# Mutating a minibinder against cingulin

The target is a bacterial protein annotated as cingulin, possibly a single domain of it: MADKNEEKRYKLWREIVKIDDKEESLQTLKRQYEQQVIHFHSEIQSIHHRMATLLALSPSSRQVIEQIESDNRTIQRQVNSYVEEELDELGKQTKKARRSFDEAREELISERNRLPWE

The starting design is a 92-residue minibinder: EDEDEEDEEEEDDEKLLAGLLKNVKLQLKLVEMAVKSKKSKKDDDDDDDDDDDDEEEEELKSEAQKDLGRAKKSTDDAMAAMKKFANFVEKE

Folding the sequences together gives this model.
């Protein structure tokens, strides 16, 4: 080998590329998570729309219909709150993982830059 | 103990999501019952026109059950995506 530090610099560069690959995977998994939670929310909203249409056909008293509609709004709020909290937590976990990757990358870059040039 | 704490925590999250779906399912049942009380309310049961209304009502109920089926699948898919993300983050 002509230069031990050159081989070590190359190895460190490969480790940096691996971190970039991990960050790409993180973004893909975050996107899939978001898409599935948003899709779940959309399907629940479709059910709520269907329930409203069915209630329009109901001969039940106005008091009964209003109570069912009130219960439905309560459930809608619970689902909306769950979705919002889940996406917020996802954002926090993604930011934490990204910060960890950034710190690892910077350490590798610093180690590579400190190697003597010979 | 014998149980993996991480598995218990994941099941708790799955139970929360499944609980929301269960609440929606119960509410749909209440709505369907309110629609069915239509038959006991009628003073006049002379109704070839009611055949058309019954067909529309049954189609709407059938579509609601299809919506519920899709929501159940969406719940499973969301849980799977959540698990993939959690596993990746745990491994760094």
């Amino acid at each position: 080998m002509a230069d031990k530090n050159e081989e070590k610099r190359y190895k460190l560069w490969r480790e940096i590329v691996k971190i970039d690959d991990k960050e790409e995977s993180l973004q893909t998994l975050k996107r899939q998570y978001e898409q599935q939670v948003i899709h779940f929310h959309s399907e629940i909203q479709s059910i709520h729309h269907r329930m409203a249409t069915l209630l329009a056909l109901s001969p039940s008293s106005r008091q009964v219909i209003e109570q069912i509609e009130s219960d439905n709004r309560t459930i809608q709020r619970q689902v909306n709150s769950y979705v919002e909290e889940e996406l917020d937590e996802l954002g926090k976990q993604t930011k934490k993982a990204r910060r960890s990757f950034d710190e690892a990358r910077e350490e590798l870059i610093s180690e590579r830059n400190r190697l003597p040039w010979e | 103990e014998d149980e993996d704490e991480e598995d218990e925590e994941e099941e708790d999250d799955e139970k929360l999501l499944a609980g929301l779906l269960k609440n929606v399912k119960l509410q749909l049942k209440l709505v369907e019952m309110a629609v069915k009380s239509k038959k006991s309310k009628k003073d006049d049961d002379d109704d070839d026109d009611d055949d058309d209304d019954d067909e529309e009502e049954e189609e709407l109920k059938s579509e609601a059950q299809k919506d519920l089926g899709r929501a159940k699948k969406s719940t499973d898919d969301a849980m799977a995506a959540m698990k993939k993300f959690a596993n990746f983050v745990e491994k760094e």

The site is a long, mostly helical surface. The target's Leu26, Leu29, Tyr33 and Phe101 lie toward one end, its Phe40, Ile47, Arg50 and Met51 run through the middle, and a loop from Ser58 to Ser61 caps the other end. The binder lays two helices along it.

All structures and binding effects here come from computation, not experiment. Each mutant is made from the baseline, the best design so far, and replaces it only by outranking it. Mutations are always in the binder.

## 1. Positions 60 and 82

Phenylalanine in place of both Leu60 and Met82 gives a much poorer predicted binder. On the second helix, position 60 keeps target Leu54 but loses Leu57, while position 82 keeps target Tyr33 but loses Glu86. The binder's Phe85 also loses that tyrosine, suggesting that a ring at 82 crowds its neighbour.

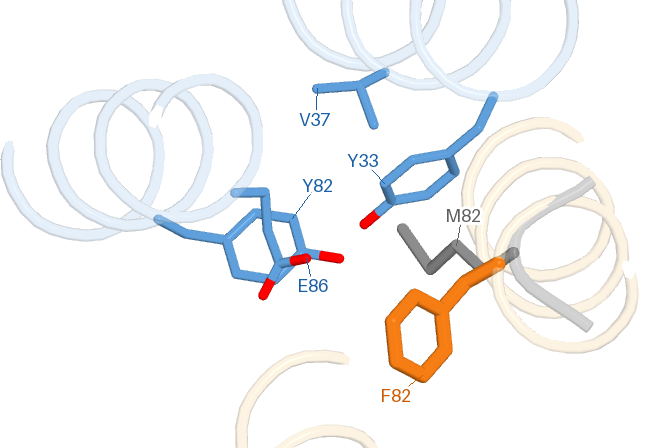
Phenylalanine (orange) in place of Met82 (gray), with target Tyr33, Val37, Tyr82 and Glu86 (blue). These views use one predicted model apiece and draw its polar contacts as dashes; the discussion ignores those that don't recur across predictions.

## 2. Positions 38 and 60

With methionine in place of Lys38 and glutamine in place of Leu60, the mutant is a better predicted binder and becomes the baseline. Met38, on the first helix, touches target Ser60 as well as Pro59. Gln60 keeps target Leu54, trades Leu57 for Thr53, and hydrogen-bonds to Arg50. An amide plausibly suits this partly polar patch, though either mutation could be responsible.

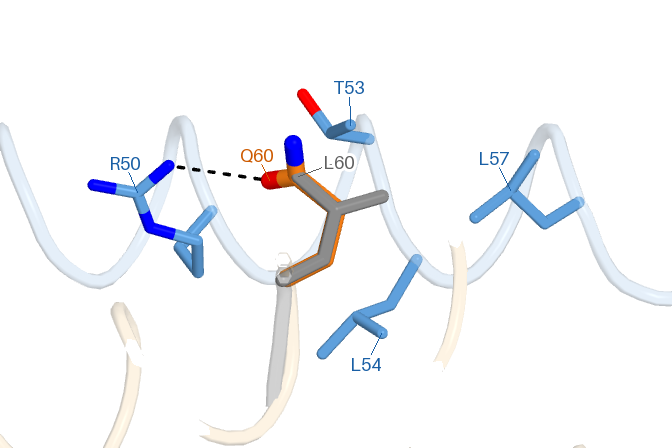
Glutamine in place of Leu60, with target Arg50, Thr53, Leu54 and Leu57.

## 3. Positions 16, 27 and 70

Isoleucine in place of Leu16, valine in place of Gln27 and histidine in place of Arg70 make a poorer predicted binder. Ile16 only grazes target Tyr82, and Val27 cannot form glutamine's hydrogen bond to target Asn72. His70, shorter than arginine and usually neutral, loses the salt bridge to target Glu43.

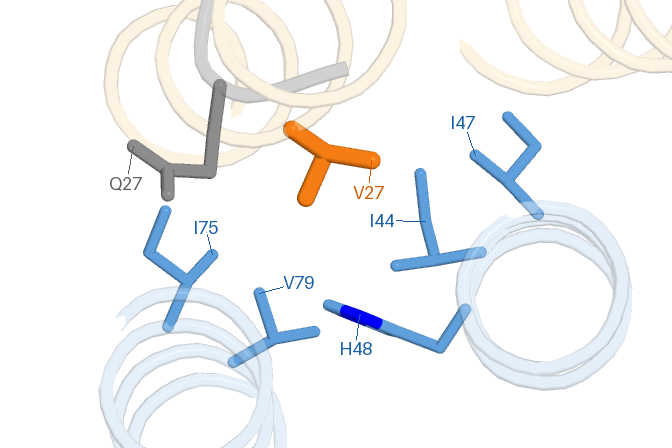
Valine in place of Gln27, old binder overlaid on the new pose, with target Ile47 and Ile75.

## 4. Positions 24, 56 and 85

This mutant has alanine in place of Val24, tyrosine in place of Glu56 and alanine in place of Phe85. It is a far poorer predicted binder. Its placement is uncertain, so only the old contacts offer clues: Val24 meets target Ile44 and Ile47, and Phe85 fills a pocket around target Leu26, Leu29, Tyr33 and Leu90. Alanine is probably too small for either job.

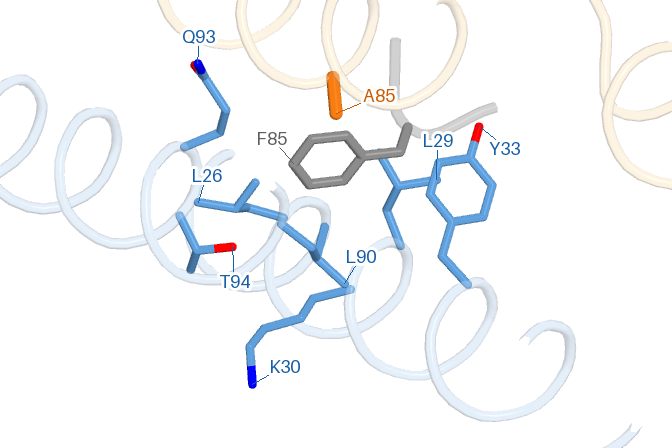
Alanine in place of Phe85, with target Leu26, Leu29, Tyr33 and Leu90.

## 5. Positions 28, 70 and 92

Isoleucine in place of Leu28, histidine in place of Arg70 and arginine in place of Glu92 yield a much poorer predicted binder. Ile28 adds target Ile47, but the salt bridges from position 70 to target Glu43 and from terminal position 92 to target Lys22 disappear. The altered charges may outweigh the extra packing.

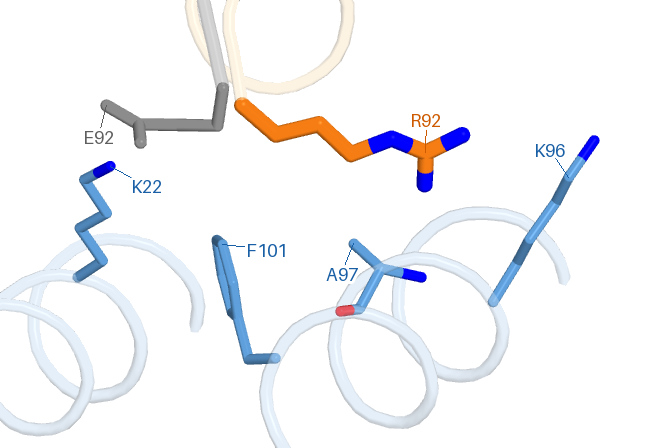
Arginine in place of Glu92, with target Lys22, Lys96, Ala97 and Phe101.

## 6. Positions 24, 64 and 67

With alanine in place of Val24, leucine in place of Ala64 and asparagine in place of Asp67, the design is a poorer predicted binder. Ala24 loses target Ile44 and Ile47, although Leu64 reaches the latter. Neutral Asn67 exchanges a salt bridge with target Arg50 for hydrogen bonds to Ser46 and Arg50, perhaps an unfavorable trade.

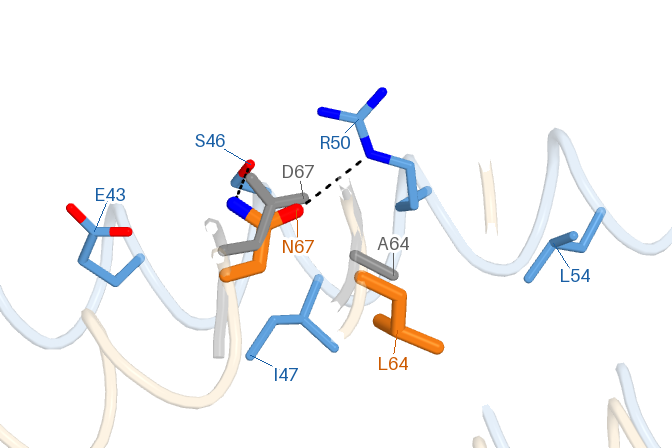
Asparagine in place of Asp67 and leucine in place of Ala64, with target Ser46, Ile47 and Arg50.

## 7. Positions 17 and 67

Alanine in place of Leu17 and glutamate in place of Asp67 produce a far poorer predicted binder. Glu67 preserves the salt bridge to target Arg50, but Ala17 gives up target Phe40 and Tyr82, and the binder shifts. Losing leucine's cover over those rings seems the likelier cause.

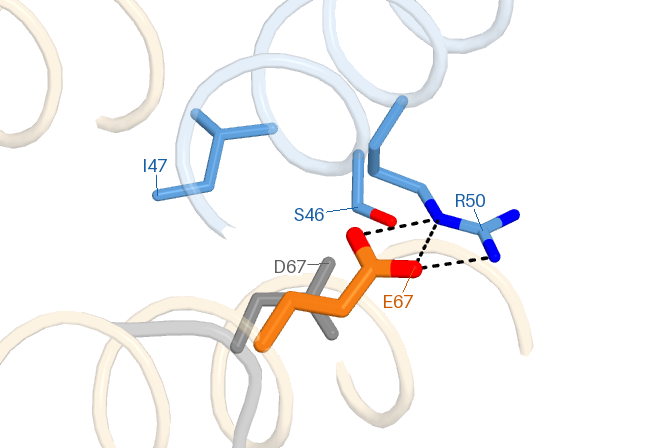
Glutamate in place of Asp67, with target Ser46, Ile47 and Arg50.

## 8. Positions 17, 77 and 82

Here the mutations are isoleucine in place of both Leu17 and Asp77, and arginine in place of Met82. The result is a poorer predicted binder. Arg82 gains a salt bridge to target Glu86 and Ile77 settles against target Gln36, but Ile17 loses target Phe40. Branching nearer the backbone may keep isoleucine from filling leucine's space.

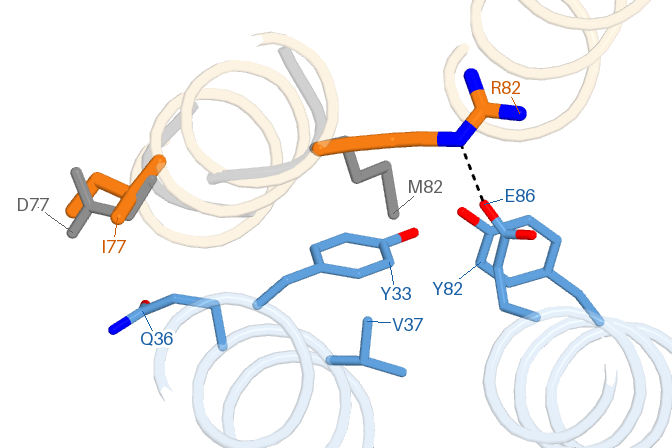
Arginine in place of Met82 and isoleucine in place of Asp77, with target Tyr33, Gln36 and Glu86.

## 9. Positions 60, 82 and 84

Histidine in place of Gln60, phenylalanine in place of Met82 and valine in place of Lys84 make a much poorer predicted binder. His60 gains target Leu57 but drops the hydrogen bond to Arg50, while Val84 rests on target Leu29. As in mutant 1, Phe82 loses target Glu86 and Phe85 loses target Tyr33, again suggesting crowding.

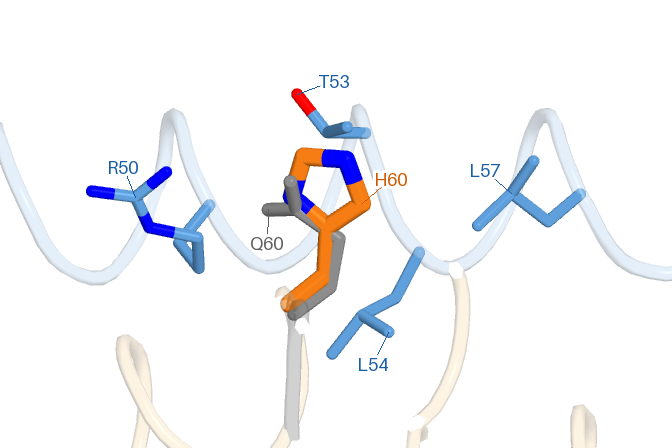
Histidine in place of Gln60, with target Arg50, Thr53, Leu54 and Leu57.

## 10. Positions 56, 85 and 92

Carrying aspartate in place of Glu56, leucine in place of Phe85 and glycine in place of Glu92, this mutant is a far poorer predicted binder. Each residue shrinks, and contact shrinks with it. Asp56 lets go of target Leu57, Leu85 retains only target Leu29 and Tyr33, and Gly92 loses target Lys22 and merely brushes Phe101.

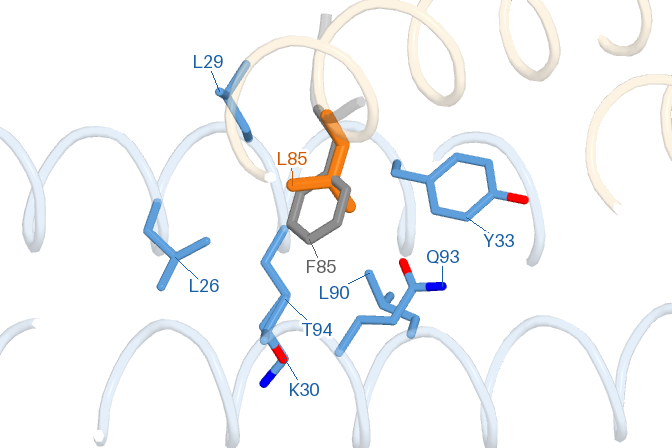
Leucine in place of Phe85, with target Leu26, Leu29, Tyr33 and Leu90.

## 11. Positions 20, 60 and 85

Valine in place of Leu20, leucine in place of Gln60 and asparagine in place of Phe85 give a much poorer predicted binder. No reliable arrangement emerges. Valine may fall short of target Gln78, Val79 and Tyr82, leucine's side chain cannot hydrogen-bond to target Arg50, and small, polar asparagine likely mismatches the mostly hydrophobic pocket.

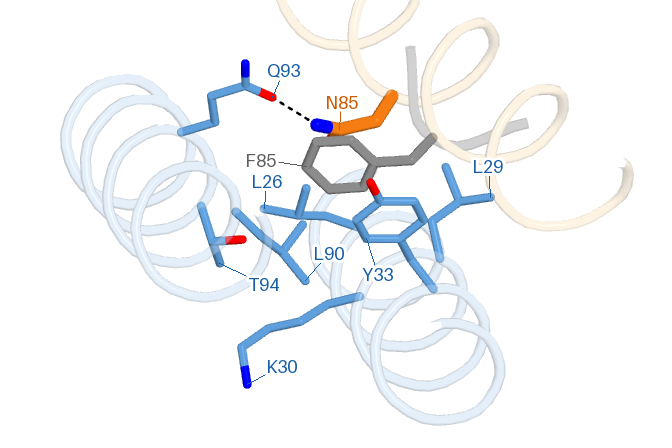
Asparagine in place of Phe85, with target Leu26, Leu29, Tyr33 and Leu90.

## 12. Positions 28 and 85

With threonine in place of Leu28 and tryptophan in place of Phe85, we get a poorer predicted binder. Trp85 keeps its pocket contacts, adds target Thr94 and hydrogen-bonds to Gln93. However, Thr28 loses target Met51, the binder moves, and its Leu17 leaves target Phe40 and Tyr82. Extra local contact need not improve the overall fit.

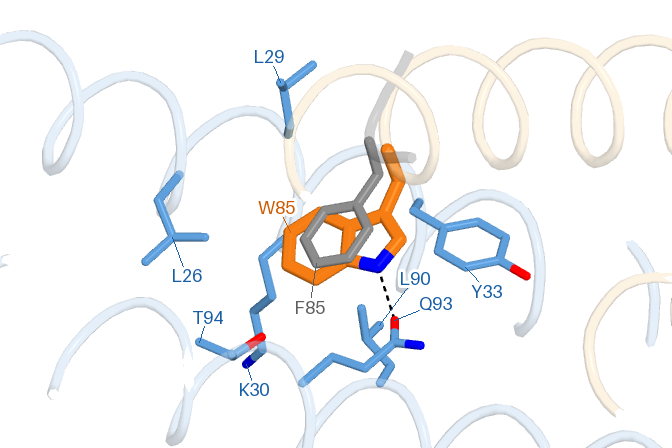
Tryptophan in place of Phe85, with target Tyr33, Leu90, Gln93 and Thr94.

## 13. Positions 20, 35 and 75

Glutamine in place of Leu20, leucine in place of Val35 and tryptophan in place of Thr75 add up to a poorer predicted binder. Leu35 adds target Leu54, and Trp75 stays on target Phe40. Gln20 hydrogen-bonds to target Gln78 but loses Tyr82, so a polar bond may not repay the lost hydrophobic packing.

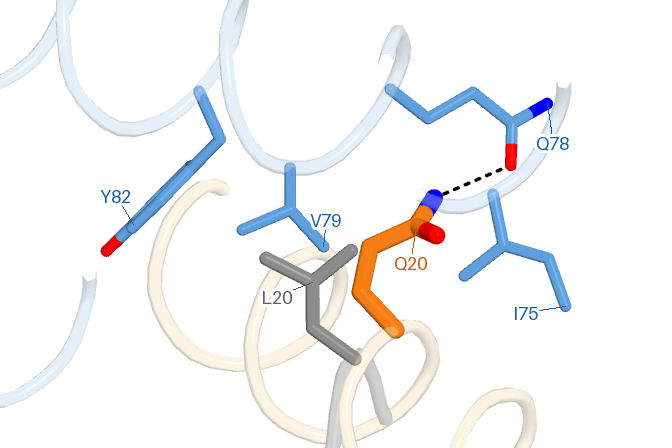
Glutamine in place of Leu20, with target Gln78, Val79 and Tyr82.

## 14. Positions 27, 31 and 70

This mutant combines methionine in place of Gln27, aspartate in place of Val31 and tyrosine in place of Arg70. It is a far poorer predicted binder, and cannot be placed with confidence. In the baseline, Val31 nestles among target Met51, Leu54 and Leu55, where burying a charge should be costly. The other mutations remove the polar partners of target Asn72 and Glu43.

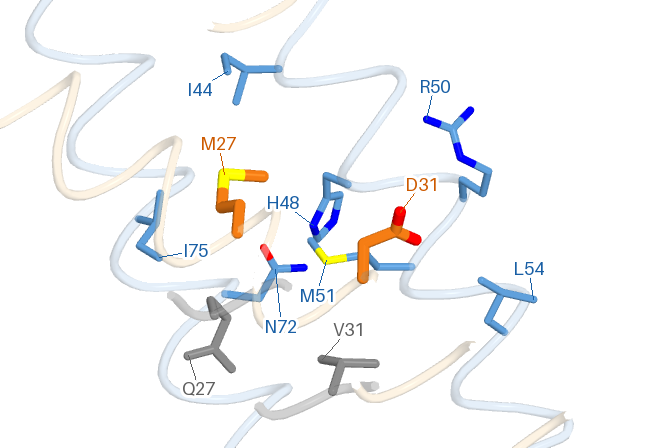
Methionine in place of Gln27 and aspartate in place of Val31, with target Met51, Leu54 and Asn72.

## 15. Positions 27 and 81

Asparagine in place of Gln27 and tyrosine in place of Ala81 leave a much poorer predicted binder. One carbon shorter, Asn27 loses target Met51 and the hydrogen bond to Asn72. Tyr81 spreads from target Gln36 onto Gln32 and Tyr33, possibly displacing the binder's Phe85, which loses target Tyr33.

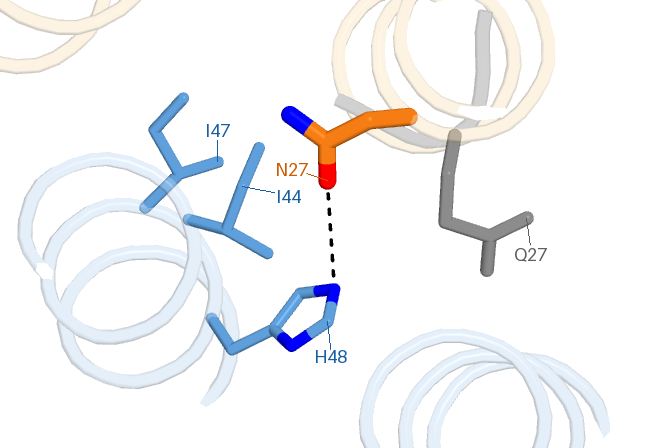
Asparagine in place of Gln27, old binder overlaid on the new pose, with target Ile44, Ile47 and His48.

## 16. Positions 63 and 88

With lysine in place of Glu63 and isoleucine in place of Phe88, the mutant is a far poorer predicted binder. Its geometry is too uncertain to read. Lysine might repel target Arg50, which Glu63 touches, and isoleucine may cover less of the ring's footprint on target Lys22, Ser25, Leu26, Leu29 and Phe101.

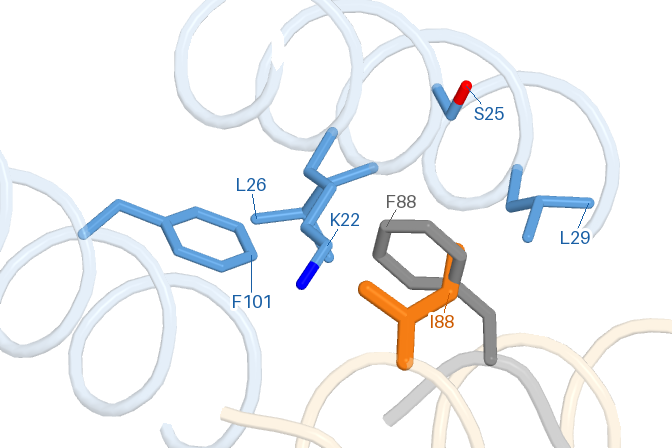
Isoleucine in place of Phe88, with target Lys22, Leu26, Leu29 and Phe101.

## 17. Positions 16, 38 and 92

Glutamine in place of Leu16, glutamate in place of Met38 and leucine in place of Glu92 make a better predicted binder, the new baseline. Gln16 keeps target Tyr82, and Glu38 keeps target Pro59 and Ser60. Leu92 gives up the salt bridge to target Lys22 but stays on Phe101, which may prefer a nonpolar neighbour. The contacts do not clearly explain the gain.

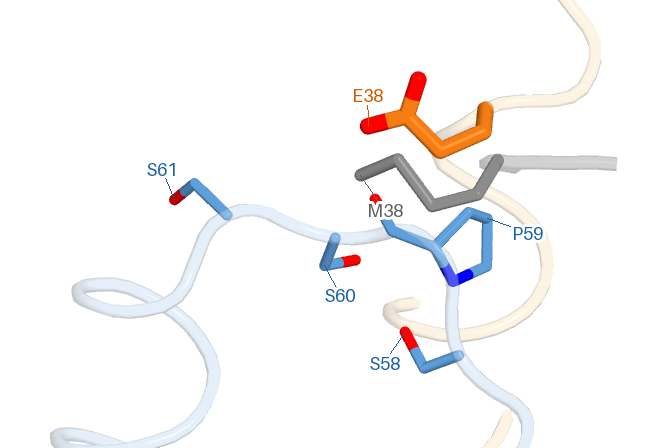
Glutamate in place of Met38, with target Ser58, Pro59, Ser60 and Ser61.

## 18. Positions 13 and 64

Leucine in place of both Asp13 and Ala64 results in a poorer predicted binder. Leu13 removes a like-charge pairing with target Glu86 but loses a backbone hydrogen bond to target Tyr82. Leu64 adds target Ile47, while the binder's Leu28 and Val35 lose target Met51 and Ser58, respectively. Bulk at 64 may disturb the first helix, which also loses contacts in mutant 6.

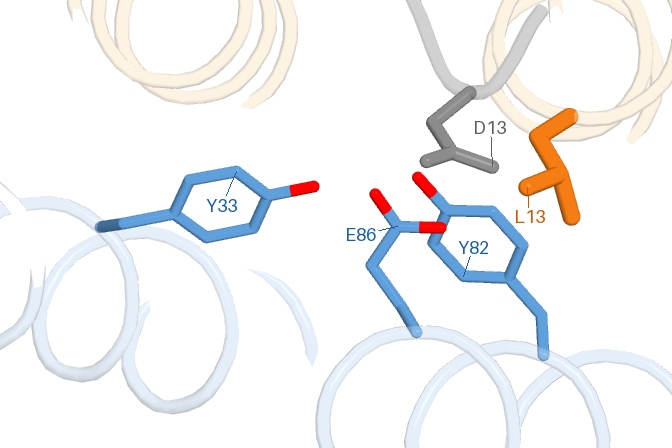
Leucine in place of Asp13, with target Tyr33, Tyr82 and Glu86.

## The resulting design

The best design is mutant 17, a better predicted binder than the start, with a confidently modelled interface. It carries Gln60 from mutant 2, along with Gln16, Glu38 and Leu92.

Its sequence is: EDEDEEDEEEEDDEKQLAGLLKNVKLQLKLVEMAVKSEKSKKDDDDDDDDDDDDEEEEEQKSEAQKDLGRAKKSTDDAMAAMKKFANFVEKL

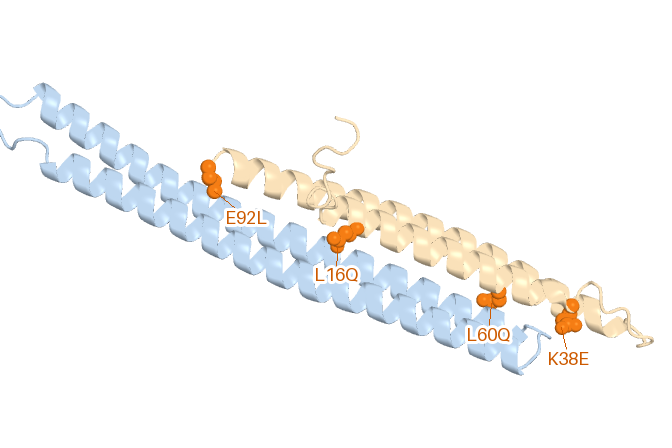
The final complex, with the target pale blue, the binder pale orange and side chains differing from the start as orange spheres.

## What this target wants

Every mutant combines mutations, so preferences at single positions are inferences. On the binder's first helix, the predictions favor a hydrophobic stripe of leucines at 17, 20 and 28 and valines at 24 and 31, with Gln27 reaching target Asn72.

On the second helix, they favor phenylalanines at 85 and 88 against the target's leucine-rich end, with flexible Met82 and small Ala81 nearby. The target's charges call for polar partners: Gln60 and Asp67 for its Arg50, and Arg70 for its Glu43. Binder positions 16, 38 and 92 appear more open to change.

The predictions argue against shrinking the hydrophobic anchors or making them polar, shortening Gln27, removing Arg70's charge, and adding bulk at 64, 81 or 82. Along this extended site, a contact gained in one spot often comes with one lost elsewhere.